Side-chain substitutions in a minibinder against TnpV

The target is the TnpV protein from Ruthenibacterium: MTYTTQNGVRYPDLMLEEPEAAPGKYGLLRLRYLEKSDPGQLNSLLLEGALNSHLAQIDRQVRGQVEQTLERLVQRTRLPDKQTDPLGWAGTMNSLRQQAEETAMELIYGS

The starting design is a 64-residue minibinder: DMKIEFYEAAIRVYKRALAGAENSGSRDSPKVKRIEKRLRRTIKQLEKELVEEKALDAARKANQ

Predicted complex (target, then binder):
């Protein structure tokens, strides 16, 4: 926790500038969405010092949902044999990941 | 590179917010001055991270 000094009095720093690494692609998508479609929320997050933590939280939530959905899709899908058809396997896995991502888009663009 | 795109977009957004605060009718208030200080600090850190990420990206491309 950092502190801000004002008038000789130390205050806890109420701005959370979380030293988050760049949020992955879902964080970038959320930032671009806020910039285009909800600049009021973007401005509030900036003024509160919460933008980076919000983007990181969204990225983590989307990644978690994508992985859970992907696991279910893999269990229901007959995959090509990875050893004899590695390109077919990779293509199918990429397709399932894209489907899983579609189910998570509400977290990026919703509500 | 998605990290580079993120840093560039974030820097643009923060610089726009800083310009708004500097041109605000309340720019001399202590609250606005604290916001300006935070925005400048964040921009500086993002610019540092962008430089570092561009260097990493160049190193990856040199090894291809």
């Amino acid at each position: 926790m950092t502190y801000t000094t004002q008038n000789g009095v130390r205050y806890p720093d109420l701005m959370l500038e979380e030293p988050e690494a760049a949020p992955g692609k879902y964080g970038l998508l959320r930032l671009r969405y806020l910039e285009k479609s909800d600049p009021g929320q973007l401005n509030s997050l900036l003024l509160e010092g919460a933008l980076n933590s919000h983007l990181a939280q969204i990225d983590r939530q989307v990644r978690g949902q994508v992985e859970q959905t992907l696991e279910r899709l893999v269990q229901r899908t007959r995959l090509p044999d990875k050893q004899t058809d590695p390109l077919g396997w990779a293509g199918t896995m990429n397709s399932l990941r894209q489907q899983a991502e579609e189910t998570a888009m509400e977290l990026i663009y919703g509500s | 590179d998605m990290k580079i795109e993120f840093y560039e977009a974030a820097i643009r957004v923060y610089k726009r917010a800083l310009a708004g605060a500097e041109n605000s009718g309340s720019r001399d208030s202590p609250k606005v001055k604290r916001i300006e200080k935070r925005l400048r600090r964040t921009i500086k850190q993002l610019e540092k991270e962008l430089v570092e990420e561009k260097a990493l990206d160049a190193a990856r491309k040199a090894n291809q």

All structures and outcomes described here are computed predictions, scored at the interface, rather than measurements.

Round 1 makes the substitution Asp1→Asn at the binder's N-terminus, which is predicted to boost binding. Neither residue holds a steady contact with the target, and binder Met2 loses its contact with target Leu28, so the contacts do not explain the gain. The variant becomes the reference, the best design so far, on which further substitutions are made and judged.

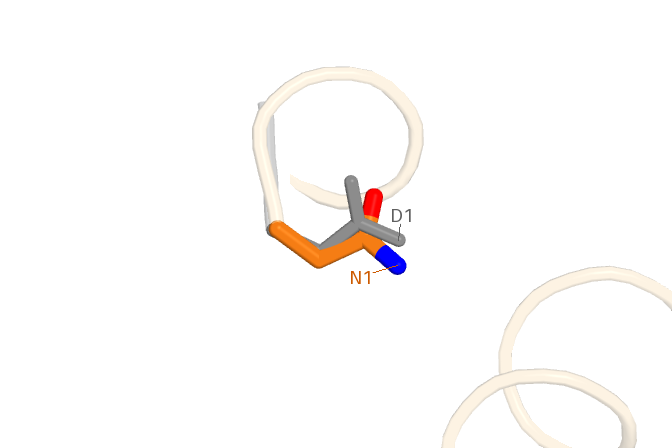
Asp1→Asn is shown with the old side chain in gray and the new in orange; target residues, blue in close-ups, are too distant to appear here. The close-ups each come from a single predicted structure, whose polar contacts are dashed; some don't hold up in repeat predictions, and the text doesn't count them.

In round 2, Glu49→Asn in the binder's second helix comes out ahead in the prediction and is carried forward. Glutamate only grazed target Pro19, whereas asparagine hydrogen-bonds to the backbone of target Glu20. An amide can donate a hydrogen bond where a carboxylate cannot, and a neutral side chain probably suits this acidic loop better.

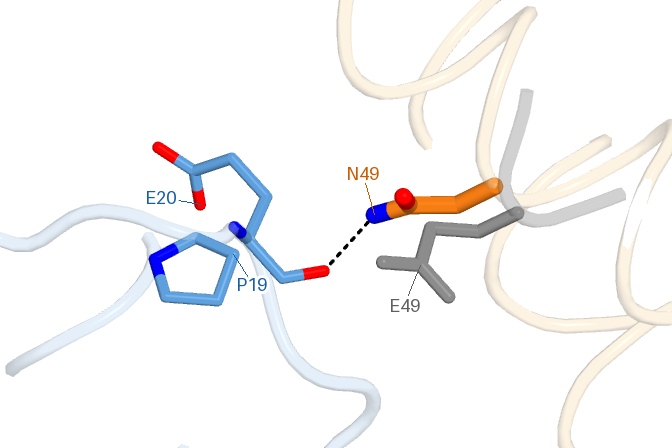
Glu49→Asn is shown with target Pro19 and Glu20.

Round 3 tries Phe6→Tyr in the first helix, and computed binding goes up. The ring still rests against target Ala22, Pro23, Leu31 and Leu55, and now also meets Leu28 and hydrogen-bonds to Asn52. Binder Tyr7 gains a hydrogen bond to the backbone of target Ala22, and binder Gln45 settles against target Glu20. The added hydroxyl seems to supply a polar anchor while preserving the ring's fit. Tyr6 joins the reference.

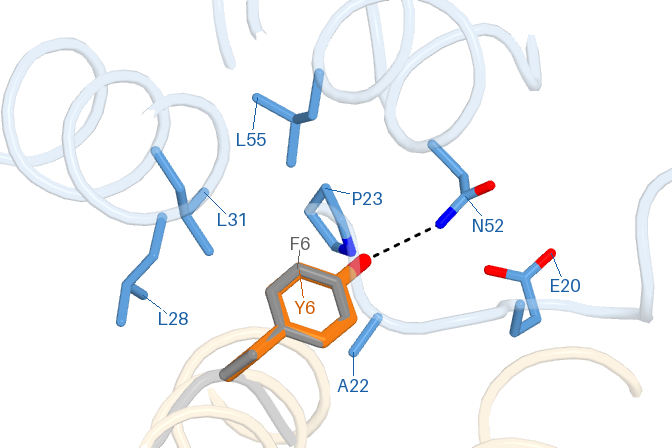
Phe6→Tyr is shown among target Ala22, Pro23, Leu28, Leu31, Asn52 and Leu55.

Round 4, Tyr6→Leu, is inferior by the score, so tyrosine stays. The binder adopts a different pose, with leucine against target Leu28, Leu29 and Arg32 and no bond to Asn52. A shorter, branched side chain apparently cannot span the target's loop and helices as the ring does.

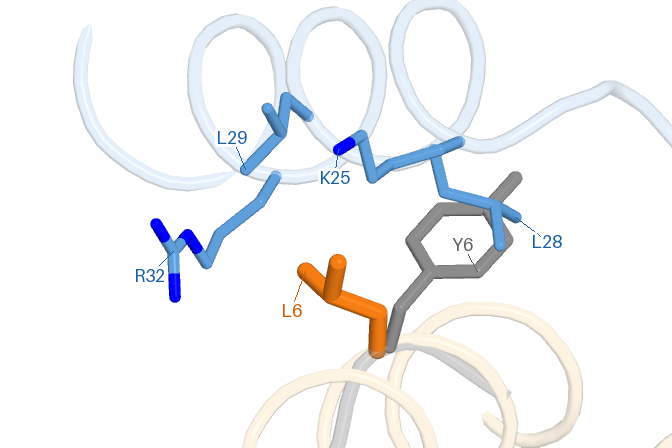
Tyr6→Leu is shown near target Leu28, Leu29 and Arg32, with the old binder laid onto the new pose.

With Gln45→Ile in the second helix, round 5 leaves computed binding about level, and the reference stands. Both side chains lie against target Pro19 and Glu20, suggesting that this contact does not need the amide.

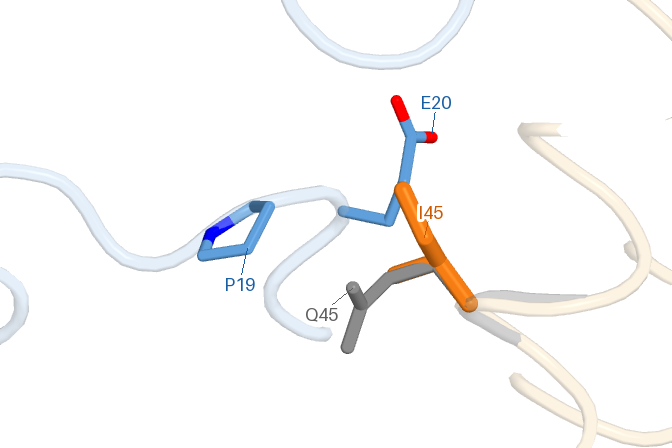
Gln45→Ile is shown beside target Pro19 and Glu20.

In round 6, Tyr6→Trp is predicted to diminish binding and is set aside. Tryptophan keeps target Ala22, Pro23, Leu31 and Leu55 but loses Leu28 and the Asn52 bond. Binder Lys3 and Tyr7 both let go of target Ala22. Binder Thr42 picks up target Pro19, while binder Arg12 nears the like charge of target Arg32. The larger ring probably unsettles its neighbours, so being aromatic is not enough.

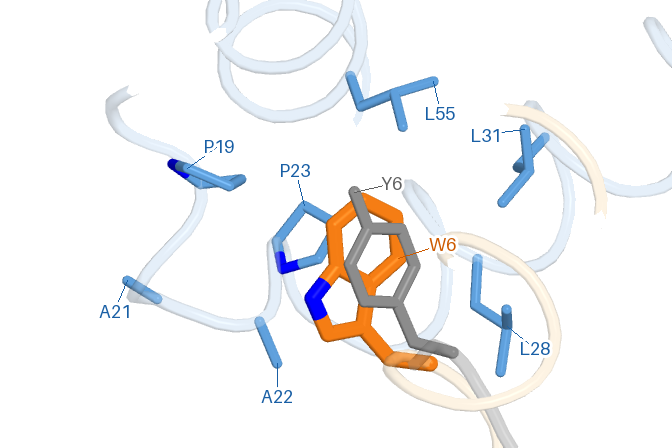
Tyr6→Trp is shown with target Ala22, Pro23, Leu28, Leu31 and Leu55.

Round 7 introduces Tyr14→Leu in the first helix; computed binding goes down sharply, and the variant is dropped. Tyrosine lay against target Leu46 and Leu51, whereas the leucine variant cannot be placed on the target with confidence. A flat ring may cover this hydrophobic patch in a way that a branched chain cannot.

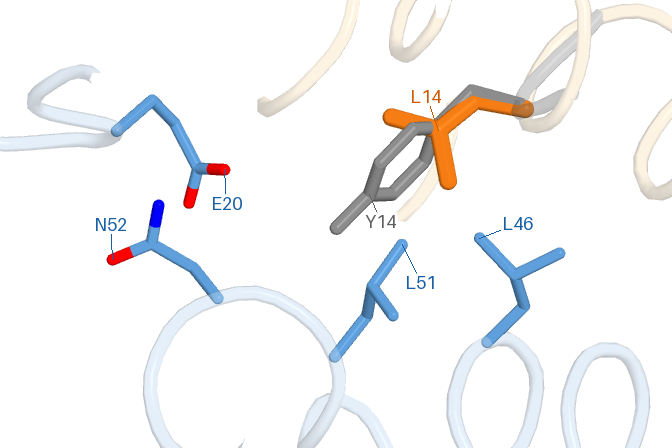
Tyr14→Leu is shown near target Leu46 and Leu51, with the variant laid onto the earlier design's pose.

In round 8, Ala10→Glu in the first helix comes out behind in the prediction and is not kept. Alanine only brushed target Leu31; glutamate reaches loosely toward Leu31, Leu51, Asn52 and Leu55. Binder Tyr6 loses target Leu28, binder Tyr7 its backbone bond, and binder Ala17 its contact with target Leu46. Both bulk and a charge among leucines are plausible costs.

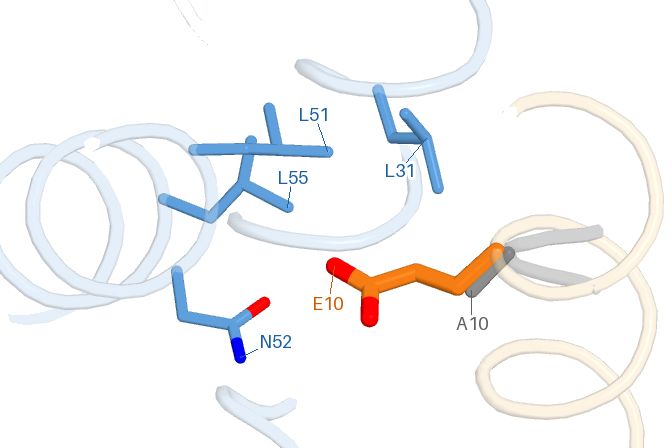
Ala10→Glu is shown with target Leu31, Leu51, Asn52 and Leu55, the old binder laid onto the new pose.

Round 9 tests Ala10→Ile, and computed binding goes down, leaving alanine in place. Isoleucine makes only glancing contact with target Leu31 and Leu51, and the pose shifts. New contacts form elsewhere, but binder Tyr6 loses target Leu28 and Asn52, and binder Lys3 loses target Ala22. Since charged and hydrophobic replacements both fall behind, size is the likelier shared problem.

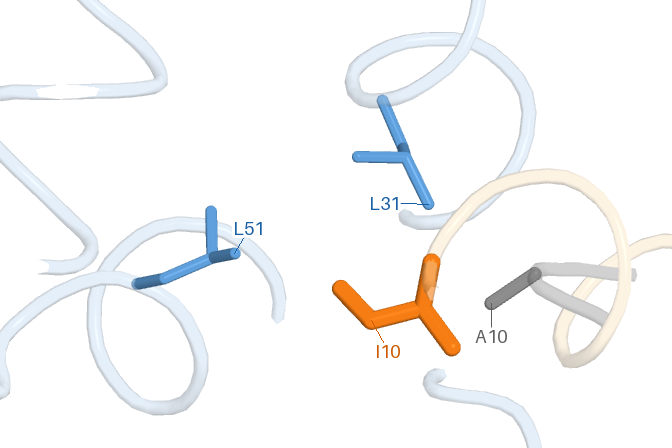
Ala10→Ile is shown beside target Leu31 and Leu51.

Round 10, Tyr6→Arg, is far inferior by the score and is discarded. Where tyrosine bridged the target's loop and helices, the prediction now finds no reliable placement for the binder. A flexible, charged side chain is presumably a poor match for this largely hydrophobic site.

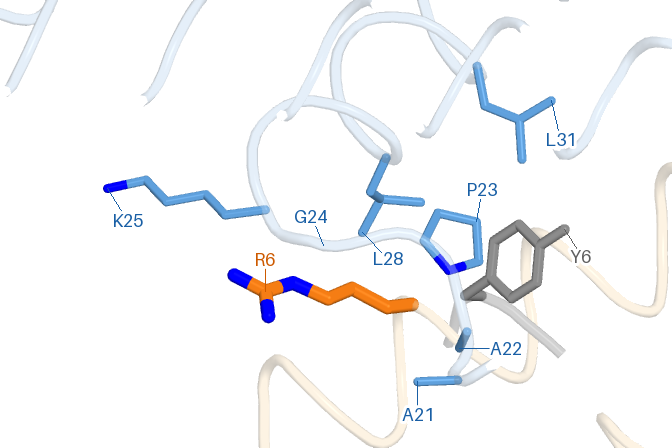
Tyr6→Arg is shown with target Ala22, Pro23, Lys25, Leu28 and Leu31.

In round 11, Arg38→Asn in the second helix makes little difference to predicted binding, and the reference keeps arginine. Arginine hydrogen-bonded to the backbone of target Leu46 and Leu47 and lay against Gly49, while asparagine has no lasting contact. Those bonds may contribute little overall, perhaps because water can satisfy the same groups.

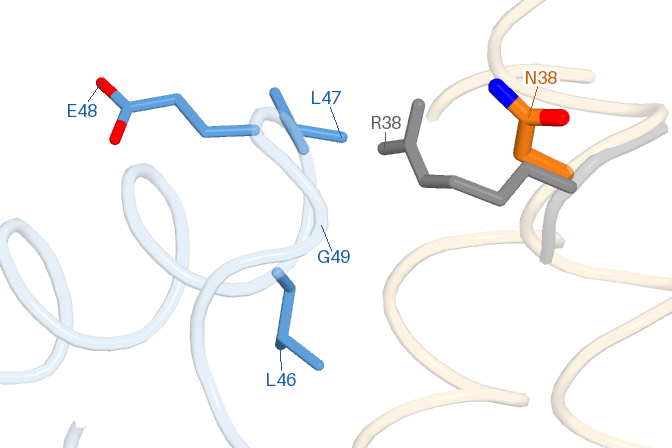
Arg38→Asn is shown with target Leu46, Leu47, Glu48 and Gly49.

Round 12 makes Tyr7→Lys in the first helix, which is predicted to diminish binding greatly and is left out. Tyrosine both leaned on target Ala22 and bonded to its backbone; lysine merely skims target Glu20. Binder Lys3, Tyr6 and Thr42 also lose target Ala22, Leu55 and Glu20, respectively. The tyrosine appears to hold the target's loop against the binder, a role that an opposite charge near Glu20 does not fill.

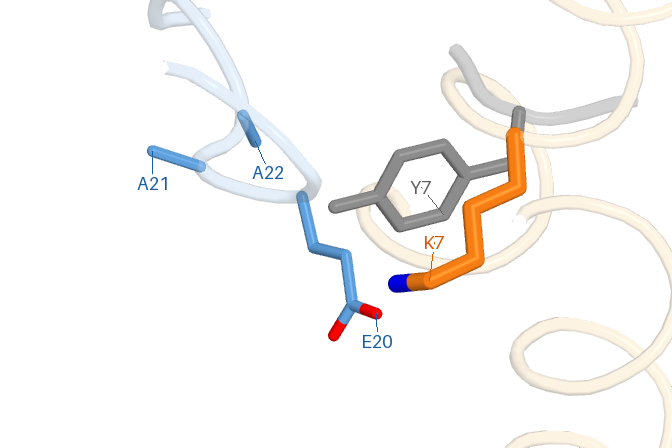
Tyr7→Lys is shown beside target Glu20, Ala21 and Ala22.

In round 13, Met2→Glu at the start of the first helix scores about even and is not adopted. Methionine touched target Lys25 and Leu28, and glutamate retains only Lys25. The Leu28 contact from this position seems dispensable.

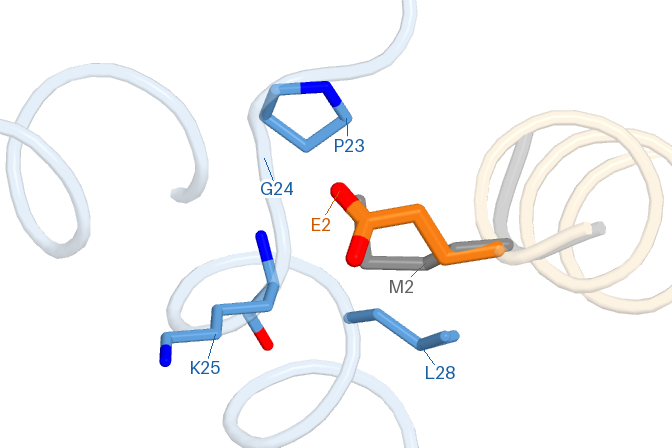
Met2→Glu is shown with target Pro23, Gly24, Lys25 and Leu28.

Round 14 tries Arg12→Lys in the first helix, and computed binding holds roughly steady, so the reference is unchanged. Both positive side chains form a salt bridge with target Glu35, as expected of a conservative exchange.

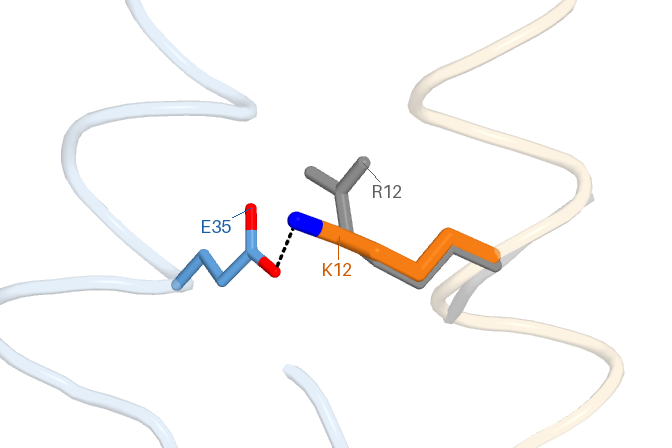
Arg12→Lys is shown with target Glu35.

Round 15, Tyr14→His, roughly ties in the prediction, and tyrosine is retained. Histidine stays against target Leu46 but gives up Leu51. Set beside the leucine variant, this suggests that a flat ring matters more here than hydrophobicity alone.

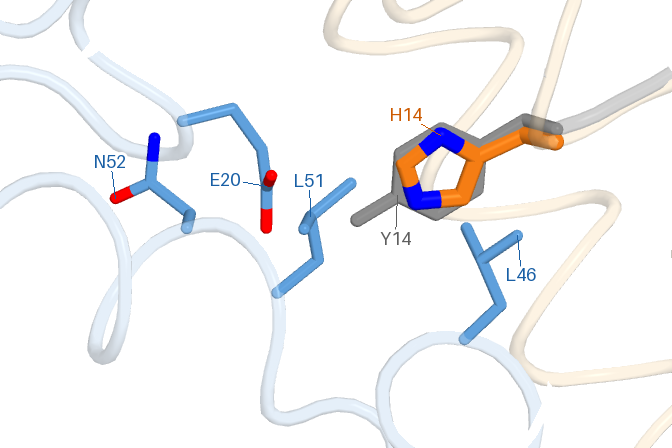
Tyr14→His is shown with target Glu20, Leu46, Leu51 and Asn52.

In round 16, Arg12→Asp leaves predicted binding about the same and is not carried forward. The salt bridge to target Glu35 gives way to neighbouring negative charges, while binder Glu5 gains contact with target Leu28. Charge reversal is a sterner test than lysine was, and its tolerance implies that this bridge adds little, though the new contact may offset some loss.

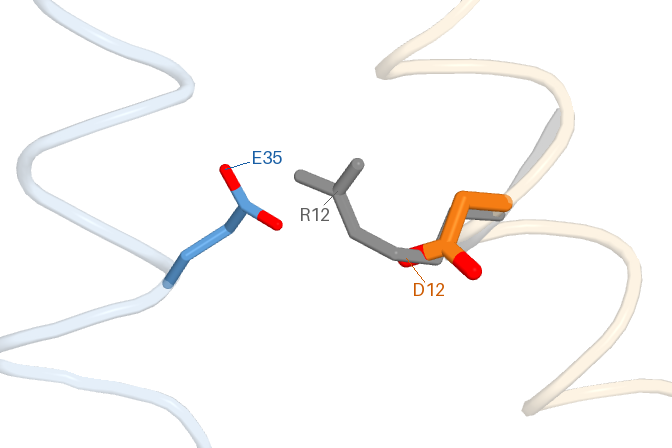
Arg12→Asp is shown with target Glu35.

Round 17 brings Arg38→Trp, which comes out far behind in the prediction and is dropped. Tryptophan lies against target Leu16 and Gly49 without arginine's backbone bonds. Although binder Glu5 gains target Leu28, binder Tyr6 loses target Leu28 and Leu55, and binder Tyr7 loses its bond to target Ala22. Asparagine shed arginine's bonds at no clear cost, so the likely cause is bulk disturbing the first helix's contacts.

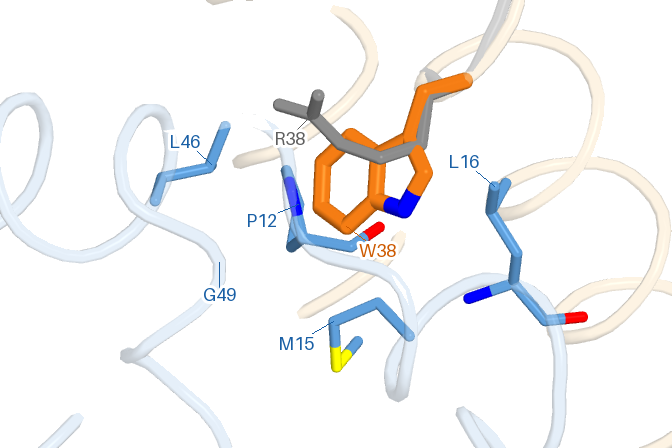
Arg38→Trp is shown near target Leu16, Leu46 and Gly49, with the old binder laid onto the new pose.

In round 18, Ala9→Tyr in the first helix is about equal by the score, and alanine remains. Alanine scarcely reached target Leu31; tyrosine lies along Leu31, Arg32 and Glu35 and hydrogen-bonds to Glu35. Binder Glu5 and Ile35 also gain contacts. However, binder Tyr6 loses its bond to target Asn52, and binder Arg12 and Val13 lose target Glu35, so gains and losses appear to cancel.

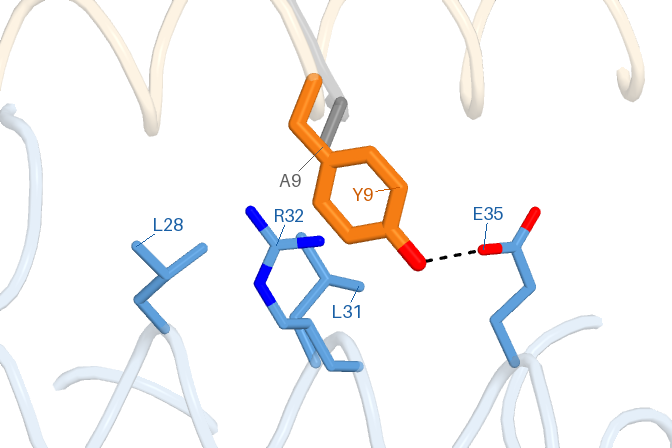
Ala9→Tyr is shown with target Leu28, Leu31, Arg32 and Glu35.

The best design of the series carries Asp1→Asn + Phe6→Tyr + Glu49→Asn. It is far superior to the start by the score, with a confidently predicted interface: NMKIEYYEAAIRVYKRALAGAENSGSRDSPKVKRIEKRLRRTIKQLEKNLVEEKALDAARKANQ

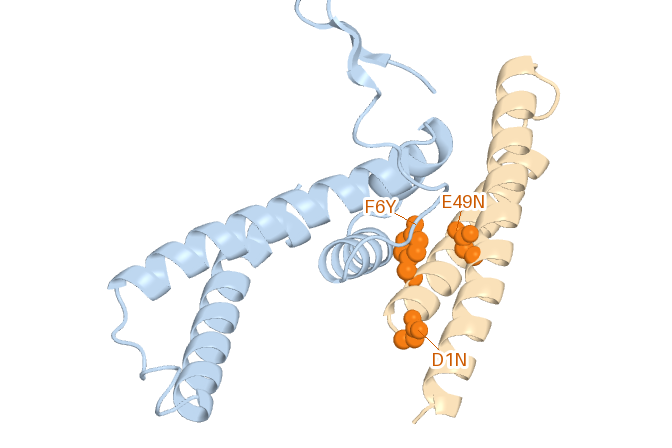
The whole final complex is shown with the target in pale blue, the binder in pale orange and the side chains that differ from the start as orange spheres.

Against this target, the predictions favor an interface carried by aromatic residues on the binder's first helix. Position 6 does best with tyrosine, which fits among target Ala22, Pro23, Leu28, Leu31 and Leu55 and bonds to Asn52. Binder position 7 favors tyrosine against target Ala22, and position 14 a ring, tyrosine or histidine, over target Leu46. Between them, binder position 10 is best kept small. Asparagine is preferred to an acidic residue at position 49, where it bonds to the backbone of target Pro19 and Glu20, and also at position 1, for reasons that remain unclear.

Binder positions 2, 9, 12 and 45 tolerate the replacements tried, and position 38 accepts asparagine. The predictions argue against leucine, tryptophan or arginine at position 6, giving up the ring at 7 or 14, and adding bulk at 10 or 38. Above all, they favor keeping binder Tyr6 and Tyr7 seated over gaining contacts elsewhere at their expense.